The target is an MPN domain-containing protein from Deinococcus.

Target sequence: MILRIPEVLWKELWSHAFRDAPRECVGLLAGNGNLVQAVYPLINVAHDPTRQYFADPQRLVRAMKVMQSEGMELLGIYHSHPNGPSVPSMTDVRNAEYDVPYLILNLRDAEVGAYLLPSKEQVDVQVA

Starting minibinder sequence: DEILDKLIDMLEKLLEKHDNKDDKEIKELFRKMADKLLEEIKFDDNFEKYSKLFQNILKIIIR

A model of the two together, with the target as the first chain:
């Protein structure tokens, strides 16, 4: 599977991740087909932000409403690991039932991993 | 939108419970509450849009 992300949006992902560090960031990738057309940064309101995230409900629902009104689909979910790694943690996999790519931004090593969860099948991310 | 307000209220209640329950329990609670709300609106012209919205939120809400 290939997920295509424009360079300007790719830079937005990393900007969000660095801005939120040392907390894990979370956000949504939206578009059509395999082309990302929008990034929706969310707010991590989890009590233990180094192990979990919980997206702020108002931001999440607003993002999903805008996504639907613009005729876009959810293409992926991203979050950061400020101290790595770029692979899913046990928490990331636990109870995961995703049919979209899950992107993990490793701030320590400046790497990204993308996976379908829970299978851990790798997704190819193409930045253009 | 009254349905979206109910959804936000459901999610805020789940956030309050997050510290006391594991992620699987929270997702199951959301699924049950969402299914009940979807049954209440099953004849709404926008039912399919709400159903897709709730399924996408279930994918996202917690790690």
């Amino acid at each position: 599977m290939i997920l295509r992300i424009p360079e300007v949006l790719w830079k937005e992902l990393w900007s969000h991740a660095f801005r939120d560090a040392p907390r894990e960031c979370v956000g949504l990738l939206a578009g059509n087909g395999n082309l990302v057309q929008a990034v929706y940064p969310l707010i991590n309101v989890a009590h233990d932000p180094t192990r979990q995230y919980f997206a702020d409900p108002q931001r999440l629902v607003r993002a999903m409403k805008v996504m639907q009104s613009e005729g876009m689909e959810l293409l992926g979910i991203y979050h950061s690991h400020p101290n790595g790694p770029s692979v899913p943690s046990m928490t990331d996999v636990r109870n995961a039932e995703y049919d979209v790519p899950y992107l993990i931004l490793n701030l320590r090593d400046a790497e990204v991993g993308a996976y379908l969860l829970p299978s851990k099948e790798q997704v190819d991310v193409q930045v253009a | 939108d009254e349905i979206l307000d109910k959804l936000i209220d459901m999610l805020e209640k789940l956030l309050e419970k997050h510290d006391n329950k594991d992620d699987k329990e929270i997702k199951e609670l959301f699924r049950k509450m969402a299914d009940k709300l979807l049954e209440e609106i099953k004849f709404d012209d926008n039912f399919e849009k709400y159903s897709k919205l709730f399924q996408n939120i279930l994918k996202i809400i917690i790690r």

All structures and outcomes here are predictions from a structural model, plausible but not verified by measurement.

## Design 1: I8V and I57F

The sequence containing I8V and I57F is predicted to bind much more loosely than the starting design. Originally, I8 in binder helix 1 rests on target V61, and I57 in helix 3 on target L60. With one hydrophobic side chain shortened and the other enlarged, the binder has no reliable placement, and the effects of the mutations cannot be separated. The starting design remains the current lead.

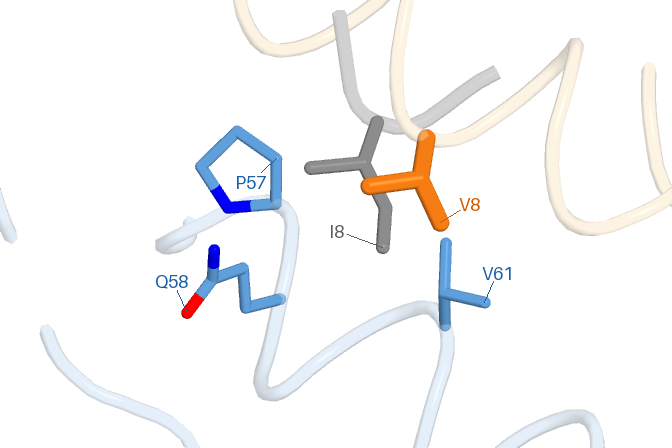
I8V beside target P57, Q58 and V61, with the old side chain in gray, the new one in orange and target residues in blue. The close-ups each come from a single predicted structure, whose polar contacts are dashed; some don't hold up in repeat predictions, and the text doesn't count them.

## Design 2: L15Q

For L15Q, the prediction is improved binding relative to the current lead. Leucine at this helix 1 position lies against target V45 and F54. Glutamine keeps those contacts and hydrogen-bonds to the V45 backbone, while its own backbone bonds to target H47. Elsewhere, binder K27 gains a hydrogen bond to the backbone of target N95, and the backbone of binder I60 gains one to target Y53. Glutamine probably suits this loop because it can both cover nonpolar surface and pair with a polar backbone group. L15Q is carried forward.

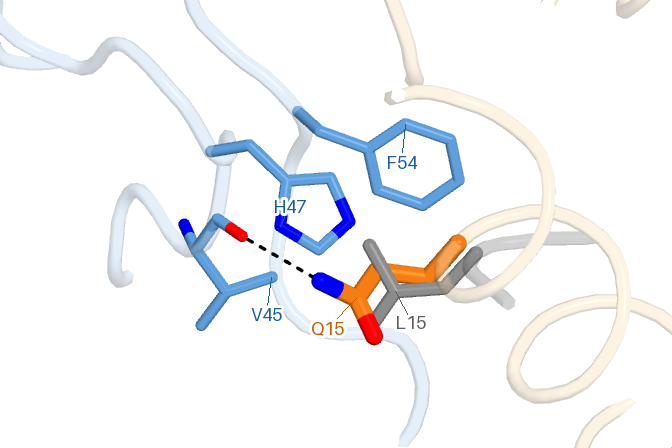
L15Q with target V45, H47 and F54.

## Design 3: L11V

The L11V variant is expected to show far weaker binding than the current lead. L11 in helix 1 sits against target P57, and with valine the model finds no convincing bound arrangement. Valine has less reach and is less favorable in a helix, either of which could contribute. L11 stays.

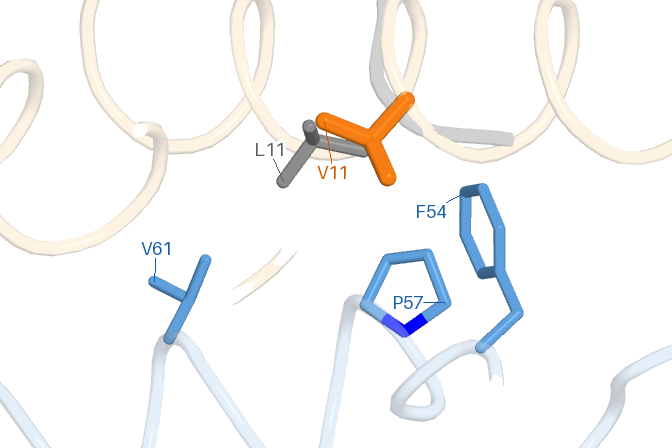
L11V, with the variant superimposed on the earlier design's pose, near target F54, P57 and V61.

## Design 4: K49A

As for K49A, the binder is predicted to bind about as well as before. Lysine at this helix 3 position only grazes target Q68, as does alanine, so the long charged side chain appears to add little. The current lead keeps K49.

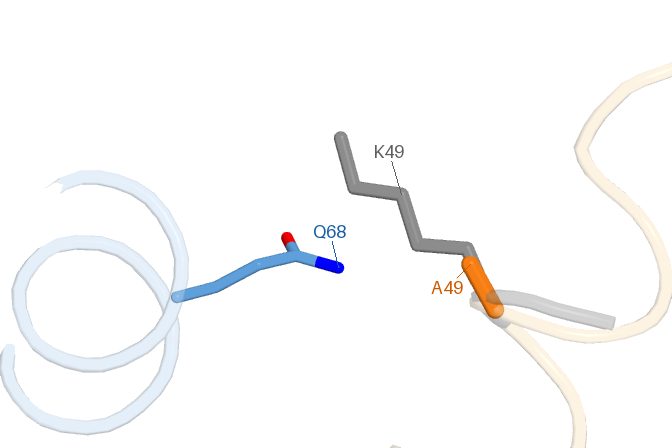
K49A next to target Q68.

## Design 5: R63F

The sequence containing R63F binds with essentially unchanged predicted tightness. The binder's terminal arginine forms salt bridges with target E24 and D92, hydrogen-bonds to H79 and pairs backbone to backbone with Y53. Phenylalanine gives up those bonds but lies against target Y53, H79, D92, Y98, Y102 and L117. Binder K27 also loses its bond to target N95. Broader packing may roughly offset the lost polar interactions, and R63 is retained.

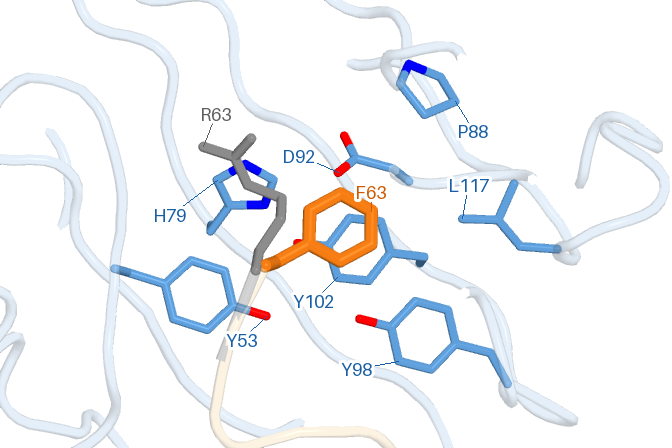
R63F among target Y53, H79, D92, Y98, Y102 and L117.

## Design 6: E12K and I60V

With E12K and I60V together, computed binding improves on the current lead. Position 12 in helix 1 contacts target P57 both before and after the charge reversal. At the end of helix 3, V60 keeps isoleucine's hydrophobic contacts with target L28, L60 and I77, exchanges L74 for M64, and drops the backbone bond to Y53.

Binder N56 now meets target L74, and the backbone of binder K49 bonds to target Q68. Binder K59 loses its salt bridge to target D99, and binder R63 its backbone pairing with target Y53. Valine may sit more comfortably in the hydrophobic patch, but neither mutation can be credited alone. Both are carried forward.

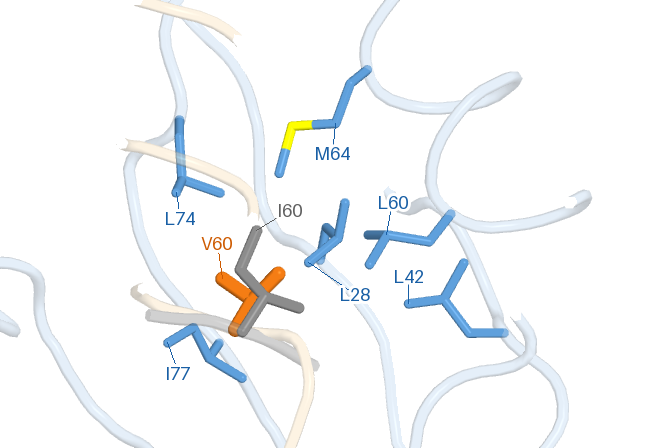
I60V with target L28, L42, L60, M64, L74 and I77.

## Design 7: N56M

The N56M variant is expected to bind more weakly than the current lead. N56 in helix 3 touches target M64 and L74, whereas methionine keeps only M64. Also lost are the contacts of binder L4 with target V61 and binder I61 with target A55, and a salt bridge from binder K52 to target E73, although binder R63 regains its backbone pairing. The longer side chain may shift how the binder sits. N56 stays.

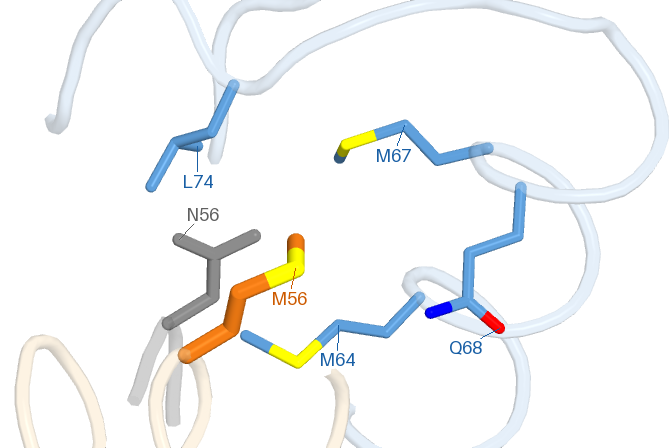
N56M near target M64, M67, Q68 and L74.

## Design 8: L4A and L58M

As for L4A and L58M, modelled binding ends up about where it was. In helix 1, position 4 trades target V61 for K65. In helix 3, L58 only brushes target E97 and Y98, while methionine settles against Y98. Binder D1 gains a salt bridge to target K65, and binder D23 a hydrogen bond to target N95. These added contacts bring no clear benefit, and neither mutation is kept.

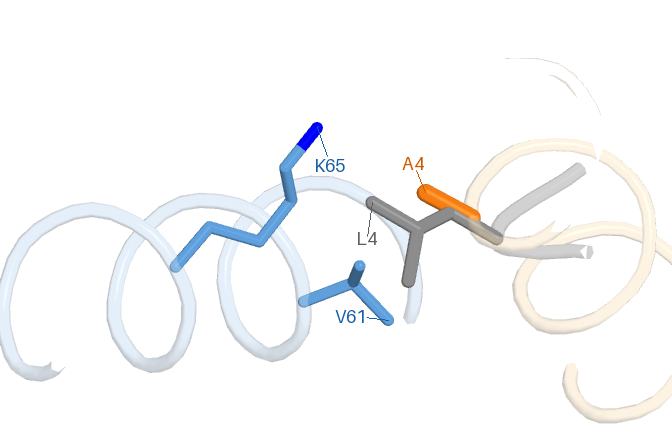
L4A beside target V61 and K65.

## Design 9: D19I

The sequence containing D19I is predicted to bind the target more tightly. Both side chains at this helix 1 position lie against target H47, so the contacts alone do not explain the gain. Isoleucine may offer the histidine ring a better nonpolar surface while avoiding the cost of partly burying a charge. D19I joins the current lead.

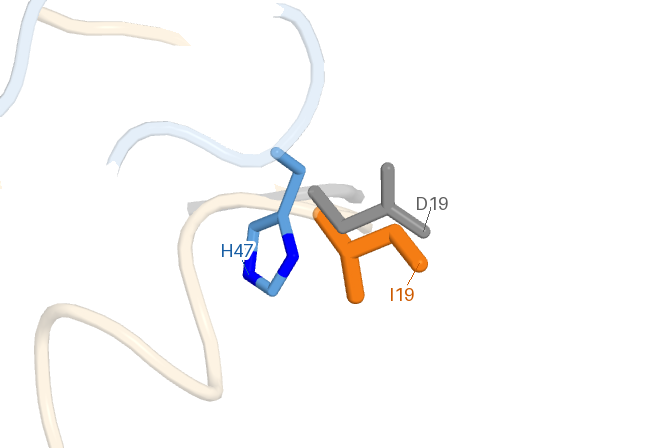
D19I next to target H47.

## Design 10: I62V

For I62V, the prediction is better binding than the current lead. In the binder's C-terminal loop, valine preserves the contact with target F54 and adds a hydrogen bond from its backbone to target Y53. Binder L14 now reaches F54 too, and binder H18 meets target Q52. The smaller side chain may let the tail and helix 1 close more snugly around this target loop. I62V is carried forward.

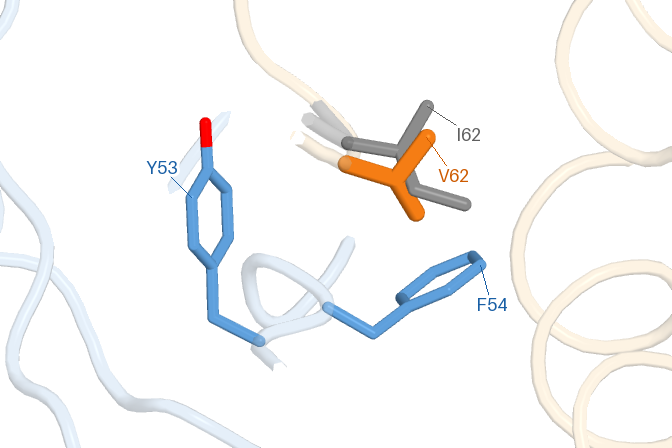
I62V with target Y53 and F54.

## Design 11: V62D

The V62D variant is expected to show much weaker binding than the current lead. Aspartate loses valine's hold on target Y53 and F54 and only skims A96 and Y102. Binder L14, H18 and K27 also lose contacts with target F54, Q52 and N95, respectively. A carboxylate is probably a poor partner for the phenyl ring that both isoleucine and valine can cover. V62 stays.

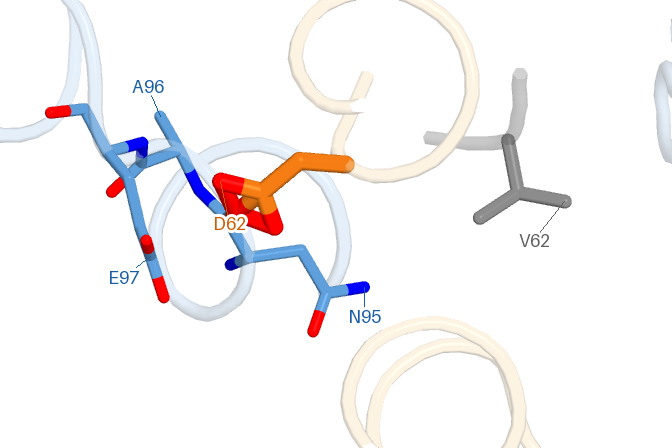
V62D, with the old binder superimposed on the new pose, near target N95, A96 and E97.

## Design 12: I8V

As for I8V alone, the binder is predicted to do about as well as before. Valine reaches target Q58 and V61 just as isoleucine does. This casts suspicion on I57F, or on the combination, in design 1, though the rest of the binder has changed since. The current lead keeps I8.

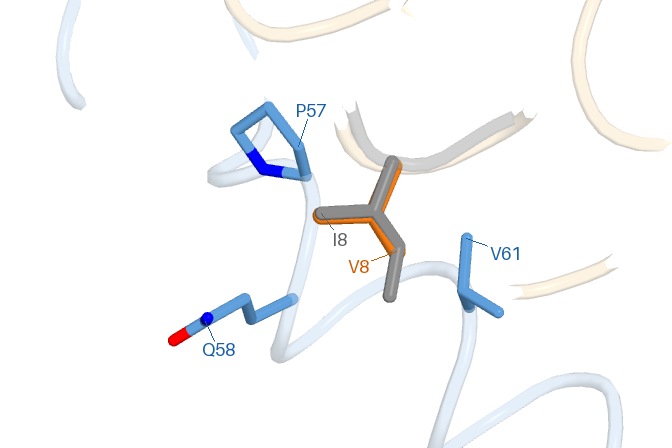
I8V beside target P57, Q58 and V61.

## Design 13: K24S

The sequence containing K24S is predicted to hold the target with much the same tightness. Lysine and serine at this helix 2 position both make only marginal contact with target N95, consistent with a peripheral site. The mutation is not adopted.

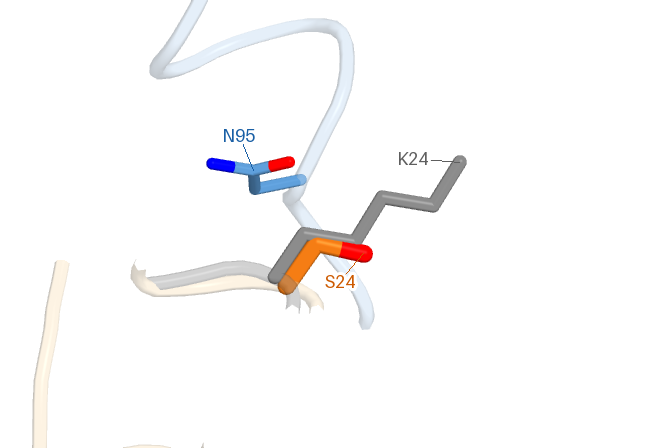
K24S near target N95.

## Design 14: I57V and L58A

With I57V and L58A, computed binding is about level with the current lead. V57 maintains the contact with target L60, while A58 gives up leucine's contact with target E97. Helix 3 seems to tolerate smaller side chains here, at least in combination. Neither mutation is carried forward.

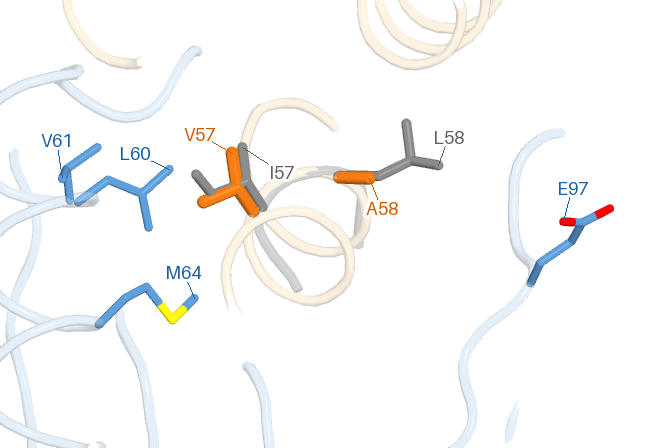
I57V and L58A with target L60, V61, M64 and E97.

## Design 15: Q15N and L58F

The variant with Q15N and L58F is expected to bind far more weakly than the current lead. N15 loses glutamine's contacts with target V45, H47 and F54, and F58 hardly reaches target E97. Binder H18, K27 and R63 also lose interactions with target Q52, N95 and R51, respectively. Asparagine carries the same amide on a shorter arm and may fall short of the loop, but L58F could share responsibility. Both mutations are dropped.

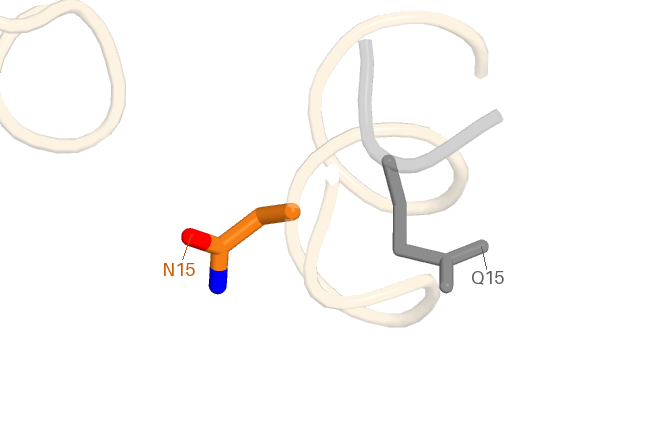
Q15N, with the old binder superimposed on the new pose and no target residue close enough to draw.

## Design 16: L4R

As for L4R, the binder ends up with much worse predicted binding. L4 rests against target K65, and arginine keeps that contact but brings its own positive charge close to the lysine's. Repulsion is a likely cause, since uncharged alanine is tolerated here in design 8. Farther away, binder I61 loses target A55 and L60, and binder K27 loses its bond to target N95. L4 stays.

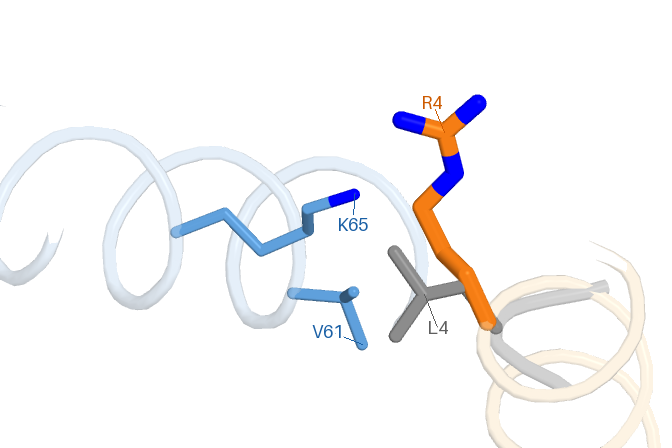
L4R beside target V61 and K65.

## Design 17: L11Y

The sequence containing L11Y is predicted to bind much more loosely. Tyrosine keeps leucine's contact with target P57, extends to F54 and L60, and hydrogen-bonds to the A55 backbone. However, binder L7, H18 and I61 lose contacts with target V61, Q52 and A55, respectively. The bulky ring may gain its contacts by displacing other parts of the binder. Together with L11V, this suggests a narrow size preference, and L11 is retained.

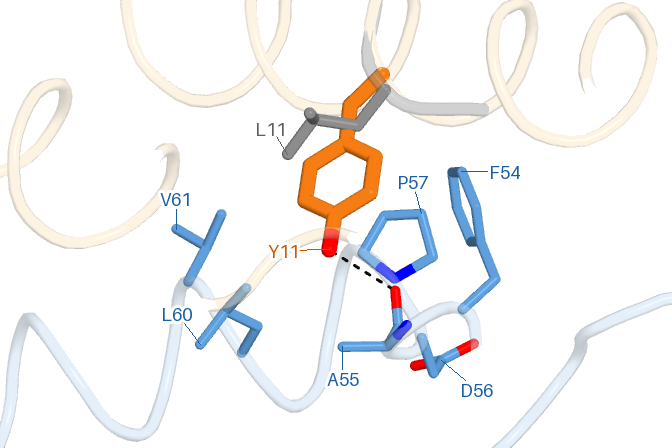
L11Y among target F54, A55, D56, P57, L60 and V61.

## Design 18: L14E

For L14E, the prediction is sharply weakened binding relative to the current lead. L14 in helix 1 covers target F54, whereas glutamate finds no lasting partner. Binder L7, H18 and V62 lose interactions with target V61, Q52 and Y53, respectively, and new hydrogen bonds from binder D23 and R63 do not compensate. As with V62D, a negative charge appears unsuited to the surface around target F54. L14 stays.

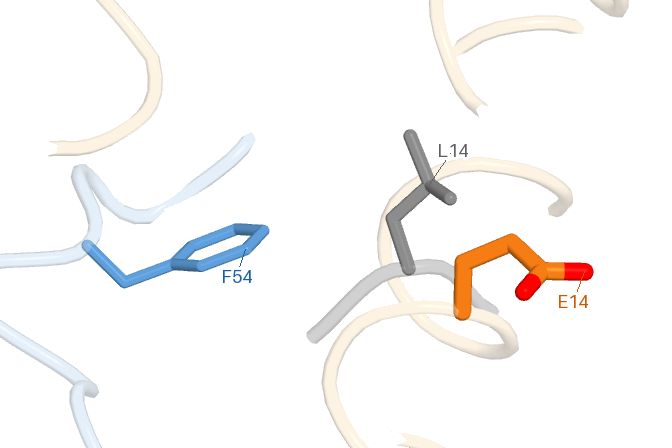
L14E next to target F54.

## The resulting binder

The best design overall is design 10, which carries E12K, L15Q, D19I, I60V and I62V and is predicted to bind far better than the start.

Final sequence: DEILDKLIDMLKKLQEKHINKDDKEIKELFRKMADKLLEEIKFDDNFEKYSKLFQNILKVIVR

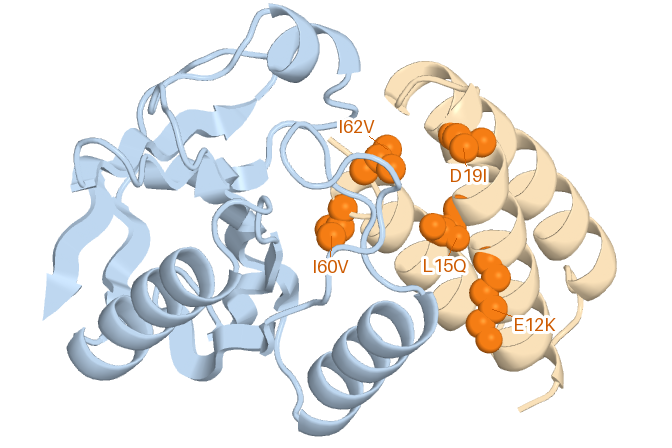
The whole final complex, with the target in pale blue, the binder in pale orange and side chains that differ from the start as orange spheres.

## What this target wants

The predictions favor closely fitted aliphatic side chains at the center of the interface. Binder L14, I61 and V62 surround target F54, binder L11 meets target P57, and binder L7 and I8 cover target V61. On helix 3, binder I57 and V60 rest on target L60, with V60 also reaching target L28 and I77. Valine is preferred to isoleucine at binder position 62, while V60 is supported only together with K12.

Around that center, the predictions favor glutamine at binder position 15 to bond with the target V45 backbone, isoleucine over aspartate at 19 against target H47, and asparagine over methionine at 56. Binder R31 forms a salt bridge with target E97, and binder R63 with target E24 and D92, although phenylalanine at 63 does about as well. Binder positions 8, 24 and 49 tolerate smaller residues, as do 57 and 58 together.

The predictions argue against negative charge at binder positions 14 and 62 beside target F54, positive charge at position 4 beside target K65, and replacing the leucine at position 11 with either a shorter side chain or a bulky aromatic one.